# Nanobody mutations at the surface of 3-hexulose-6-phosphate isomerase

The target was 3-hexulose-6-phosphate isomerase from Euryarchaeota.

Target sequence: MNVKSSVRNIISEISSVMEEIDENTVEEVISEILKANKIFIVGAGRSGLVGKAFAMRLMQIGFKVYVVGETITPSMEEGDLLIAISNSGETKSVCLASQIAMTIKGNLIGITSNKNSRLAKKSTKSIIIDAKHRTDPTRFVQKGFHNEVPSFAPLGTLFEVSTFLFFEGLIGSLMERTNRKEEDLKKMHSVLE

Starting nanobody, numbered sequentially along the chain: QVQLQESGGGLVAAGGSLRLSCAASGNLNIVLLFGWYRQAPGKERELVASISRLGITDYADSVKGRFTISRDNAKNTVYLAMASLKPEDTAVYYCAALVILGSSRSSSRAKEEAYWGQGTQVTVSS

Modelled complex:
Amino acid sequence: MNVKSSVRNIISEISSVMEEIDENTVEEVISEILKANKIFIVGAGRSGLVGKAFAMRLMQIGFKVYVVGETITPSMEEGDLLIAISNSGETKSVCLASQIAMTIKGNLIGITSNKNSRLAKKSTKSIIIDAKHRTDPTRFVQKGFHNEVPSFAPLGTLFEVSTFLFFEGLIGSLMERTNRKEEDLKKMHSVLE
Amino acid sequence: QVQLQESGGGLVAAGGSLRLSCAASGNLNIVLLFGWYRQAPGKERELVASISRLGITDYADSVKGRFTISRDNAKNTVYLAMASLKPEDTAVYYCAALVILGSSRSSSRAKEEAYWGQGTQVTVSS
């Protein structure tokens, strides 16, 4: 498979994953981010890199954001938010940070592909990035066993790429909501008369 | 659903100072934007200042350098510190807020609603 074909397959799979995300849960996540005093982000390996990219975007908007494991990281307090990223939802360092967040009565948002994971169960809110499309037998009947086009899934990257794009979508909404102006008040004026 | 309660108005001599406050309460999740408006007799209501969730401010030209808007997100309260007051600042001052309502089915539609207070009179004597 050439590079362009691989990219097309990845984009198609990401589109399917994004359609499964519950919009009401996304709105709740946006609200938790907007309410948080400080935002902490944790993830390991590629999930950690995705988390750092998101943290940088949030900082550019004006949020107080810290990546767990960086040299200068303040203590998390009640009213702070931890965003924890783990494909399996079982990563030891991520689960430990998540347990600490809940112990201090902070809020926890879990980003994982496994709704039954330790991370998902601990989380106040969870976003499930269901990256297991390719291995579901009922979804591959059309493709056949031996003729299946190589997928991004064997490298484990579909979760991280999907999460990256999901975070970019969140940034769009957060930028809009943190930049409300007089015009937005005037548009709603007739509701209050 | 949501109530805005202004306080701090009154009578003050020209050159004086006042501090208005406005607390939002009720079924709200977050206040995205607070605004202070004023309406003098025979004039239209005008924006004085606004402040976003992250502290981005905007001011009417007539009050720049004299008025300061601030907010306390934990208390859902906005303030307007008014200094070097002039007789032309005499008006009823209204608090306005653009909010996301709390725990509501409307959150599925990202519903934002605006609310207004009843106003507080500021009178600057010459």

All structures and binding effects described here were predicted computationally rather than measured.

## Round 1: G35Q

G35Q, in CDR1, decreased predicted affinity relative to the starting design, which remained the reference. The glycine had made no steady contact, whereas glutamine packed against target L185. Contacts shifted around it: binder Y37 moved from target L185 to E182, and binder L32 and L33 lost target R180 and K181, respectively. The added bulk may have displaced useful packing.

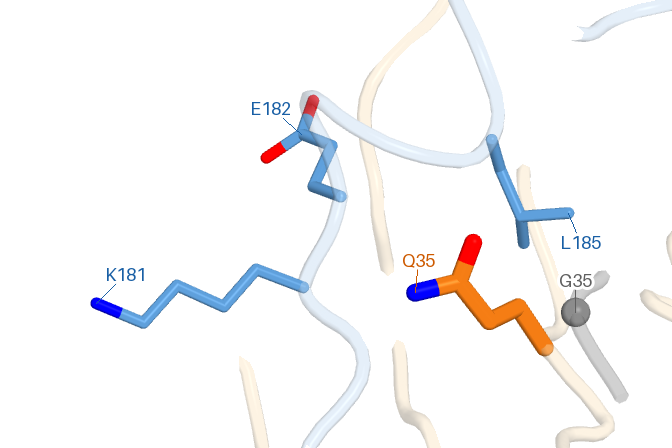
G35Q near target K181, E182 and L185, with the old side chain gray, the new one orange and target residues blue. Throughout, dashed lines are the polar contacts of just the one model drawn; the discussion ignores those that don't recur across predictions.

## Round 2: E112Y

Predicted affinity decreased sharply with E112Y in CDR3, and the mutation was discarded. The glutamate had formed a salt bridge with target R180 and rested against M188. The tyrosine variant could not be placed reliably on the target, possibly because its bulky, neutral ring could not replace the charge pairing.

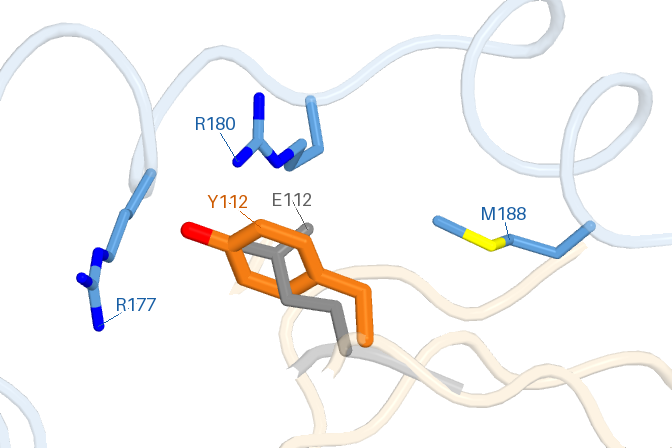
E112Y overlaid on the reference pose, with target R177, R180 and M188.

## Round 3: L33F

The CDR1 mutation L33F decreased predicted affinity and was not retained. Phenylalanine touched target R180, K181 and L185, just as leucine had. Elsewhere, binder L54 lost target I61, while binder R109 gained a salt bridge to target E176 but approached the similarly charged R177. These mixed changes offered no clear explanation.

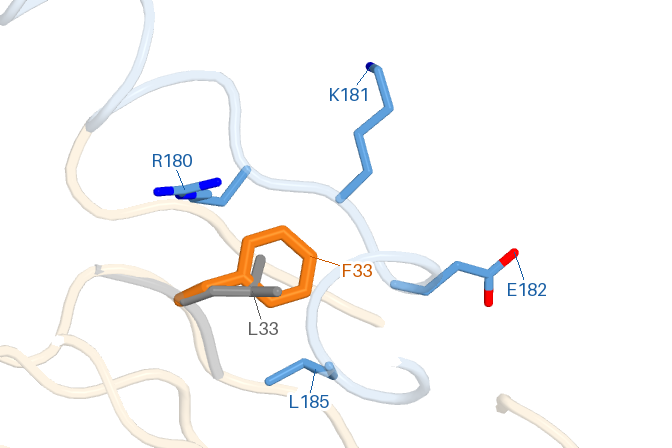
L33F beside target R180, K181, E182 and L185.

## Round 4: I30Y, L33V, L54F and S108I

Together, I30Y, L33V, L54F and S108I caused a large decrease in predicted affinity, leaving the reference unchanged. In CDR1, I30 had packed against target L34 and K35, and L33 against R180, K181 and L185. L54 in CDR2 had lain against target I61, G62, F63 and T178, while S108 in CDR3 only grazed target N24. No dependable pose emerged. Resizing several packing residues may have spoiled the fit, but no single mutation could be blamed.

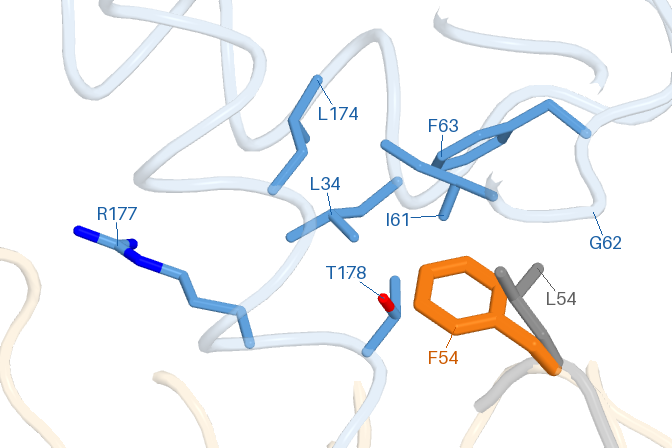
L54F overlaid on the reference pose, with target L34, I61, G62, F63, R177 and T178.

## Round 5: E112Q

E112Q greatly decreased predicted affinity and was set aside. Glutamine preserved the approximate shape of glutamate but lacked the charge for a salt bridge with target R180, and the variant had no well-defined binding mode. Alongside the tyrosine result, this pointed to loss of charge, more than bulk, as the likely cause.

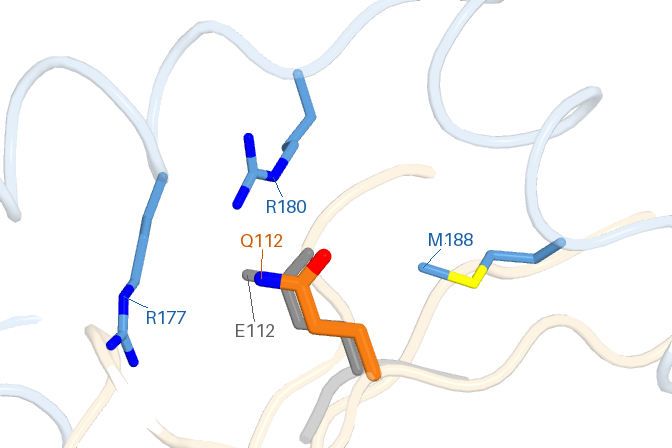
E112Q superimposed on the reference pose, near target R177, R180 and M188.

## Round 6: I30D, L98Q, S107N and E112D

With I30D, L98Q, S107N and E112D, predicted affinity decreased steeply, so none was kept. The variant's position on the target was uncertain. Polar groups had replaced binder I30, against target L34 and K35, and CDR3 residue L98, against target R180. Aspartate at 112 kept its charge but had less reach toward that arginine, while binder S107 had no steady contact to lose. Poorer packing and a strained salt bridge were both plausible, but could not be separated.

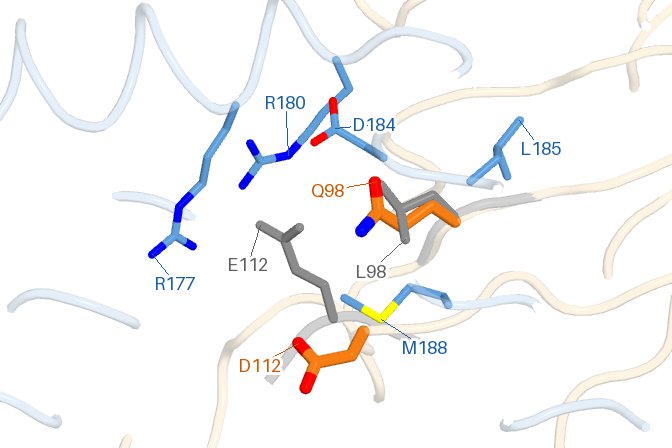
L98Q and E112D overlaid on the reference pose, with target R177, R180, D184, L185 and M188.

## Round 7: R53L

R53L, in CDR2, increased predicted affinity and became the reference. Arginine had hydrogen-bonded to the backbone of target L34 and K35, whereas leucine packed against L34. A hydrophobic contact probably suited this site better, since it avoided stripping water from a charged group and removed a positive charge near the target lysine.

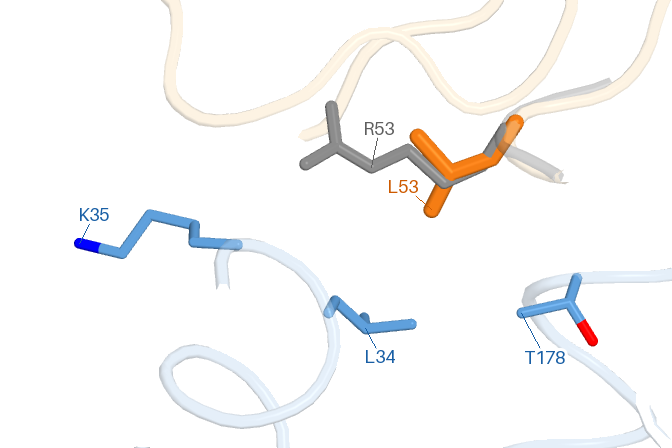
R53L beside target L34, K35 and T178.

## Round 8: A110P

Predicted affinity increased with A110P in CDR3, which joined R53L in the reference. Alanine had only brushed target E27 and R177, while proline packed against E27. Because its ring restricts backbone rotation, proline may also have held the long loop in a suitable conformation.

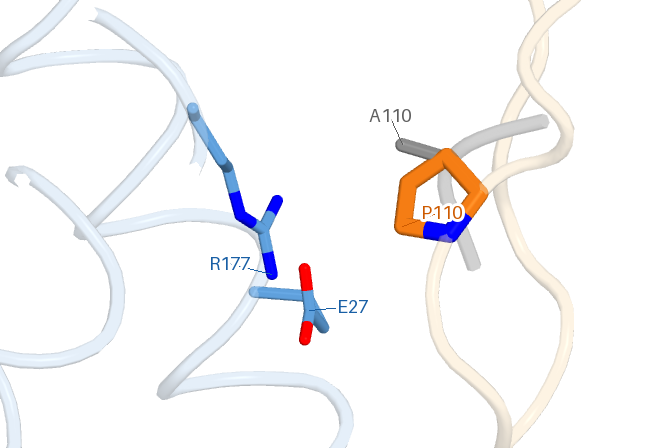
A110P near target E27 and R177.

## Round 9: I30F, L33F, L98P and R109M

Combining I30F, L33F, L98P and R109M decreased predicted affinity severely, and the reference stood. No credible complex was obtained. The phenylalanines enlarged the CDR1 residues facing target L34 and K35 and target R180, K181 and L185. Proline replaced a leucine packed on target R180 and M188 and may have distorted CDR3. Methionine removed the salt bridge from binder R109 to target E176, although it also removed a positive charge near R177 and R180. L33F had been unfavorable alone, but each mutation's share here was unknown.

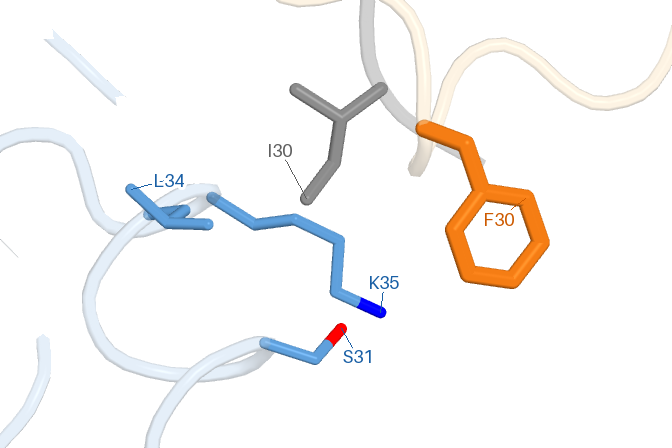
I30F laid over the reference pose, with target S31, L34 and K35.

## Round 10: L54M

L54M produced a large decrease in predicted affinity and was dropped. Methionine retained contact with target G62, F63 and T178 but not I61, and binder W116 lost target H189. Branched leucine may have filled the site better than flexible methionine, although these modest contact changes did not account for so large an effect.

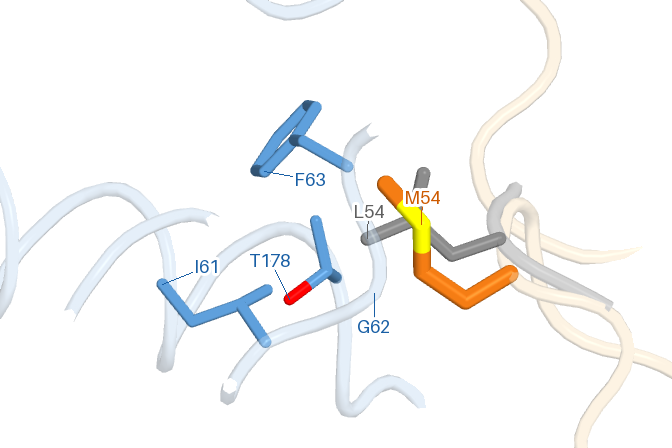
L54M among target I61, G62, F63 and T178.

## Round 11: S52N

Predicted affinity was essentially unchanged by S52N in CDR2, so the reference kept serine. Serine had made only glancing contact with target T178 and R180, whereas asparagine hydrogen-bonded to the T178 backbone. Any benefit may have been offset as binder L32 lost target R177 and binder P110 lost target E27.

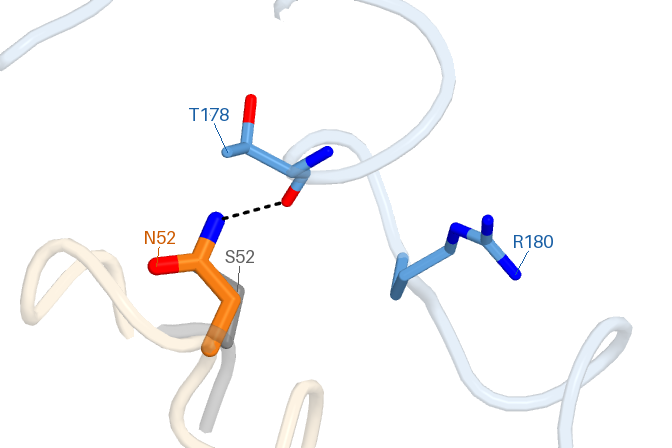
S52N near target T178 and R180.

## Round 12: N29W

N29W, in CDR1, decreased predicted affinity and was not carried forward. Asparagine had hydrogen-bonded to target S31. Tryptophan bonded to the backbone of that serine, packed on S31 and K35, and hydrogen-bonded to K35 through its own backbone. However, binder R109 lost its salt bridge to target E176, suggesting that the local gains came at the expense of CDR3 placement.

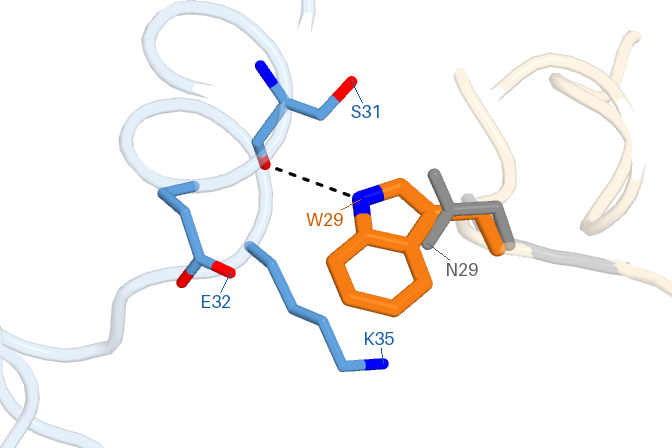
N29W beside target S31, E32 and K35.

## Round 13: S52H

A large decrease in predicted affinity followed S52H, which was discarded. Serine had sat lightly against target T178 and R180, but the histidine variant yielded no reliable pose. Since asparagine had been tolerated, the larger, rigid ring may have exceeded the available space.

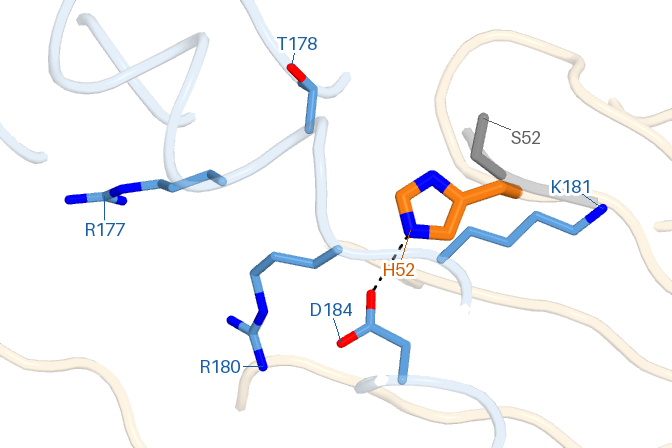
S52H overlaid on the reference pose, with target R177, T178, R180, K181 and D184.

## Round 14: I30V, I100E, L101V and S108R

The combination of I30V, I100E, L101V and S108R increased predicted affinity and became the reference. In CDR3, I100 had lacked a steady contact, whereas E100 formed a salt bridge with target R177. Binder V30 gave up most of the packing on target L34 and K35, V101 was as detached as the leucine before it, and R108 merely grazed target E27. Binder L32, L54 and W116 lost target R177, I61 and H189, respectively. The salt bridge was a plausible source of the gain, although this round alone could not establish that.

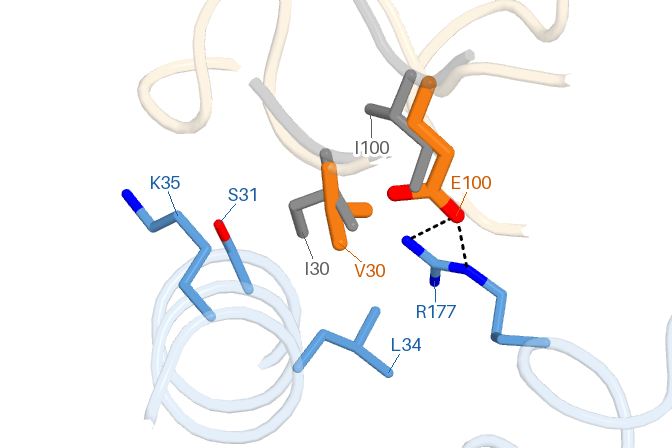
I30V and I100E with target S31, L34, K35 and R177.

## Round 15: E100I

The reversion E100I decreased predicted affinity, so glutamate was retained. Isoleucine made only faint contact with target S31, L34 and R177. The salt bridge to R177 disappeared, as did the one between binder R109 and target E176, and restored packing by binder V30 and L54 did not compensate. This isolated a contribution from E100, which may also have helped R109 settle near the target's arginines.

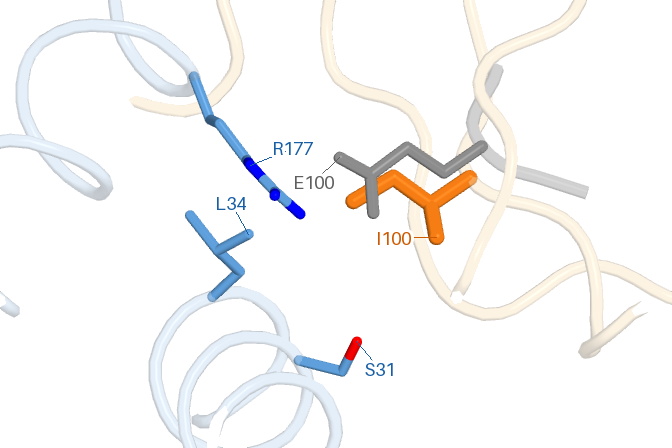
E100I near target S31, L34 and R177.

## The final design and the target's preferences

The best design, from round 14, carried I30V, R53L, I100E, L101V, S108R and A110P. Its predicted affinity was greatly increased over the start, although the modelled interface was only moderately certain.

Final sequence: QVQLQESGGGLVAAGGSLRLSCAASGNLNVVLLFGWYRQAPGKERELVASISLLGITDYADSVKGRFTISRDNAKNTVYLAMASLKPEDTAVYYCAALVEVGSSRSSRRPKEEAYWGQGTQVTVSS

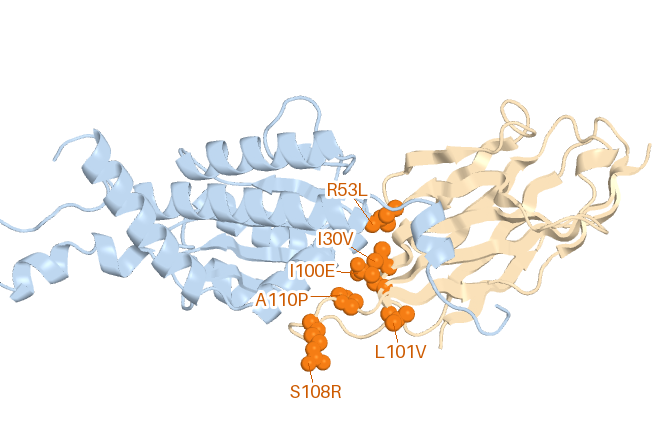
The final complex, with the target pale blue, the binder pale orange and side chains differing from the start as orange spheres.

Above all, the predictions favored acidic side chains facing the target's arginines: binder E112 against R180 and E100 against R177, with binder R109 pairing with target E176 nearby. They also favored leucines for packing, with binder L53 on target L34, L54 on G62, F63 and T178, and L33 on R180 and K181. Proline suited binder position 110, against target E27. The framework residues Y37, L47 and W116 extended the interface over target E182, L185 and S190, but were never varied.

The predictions argued against neutralizing binder positions 100 or 112, replacing L54 with methionine, or adding bulk at 29, 33 or 35. Position 52 tolerated a small polar residue but not histidine. Extra local contacts brought no predicted benefit when established packing or a salt bridge was lost in exchange.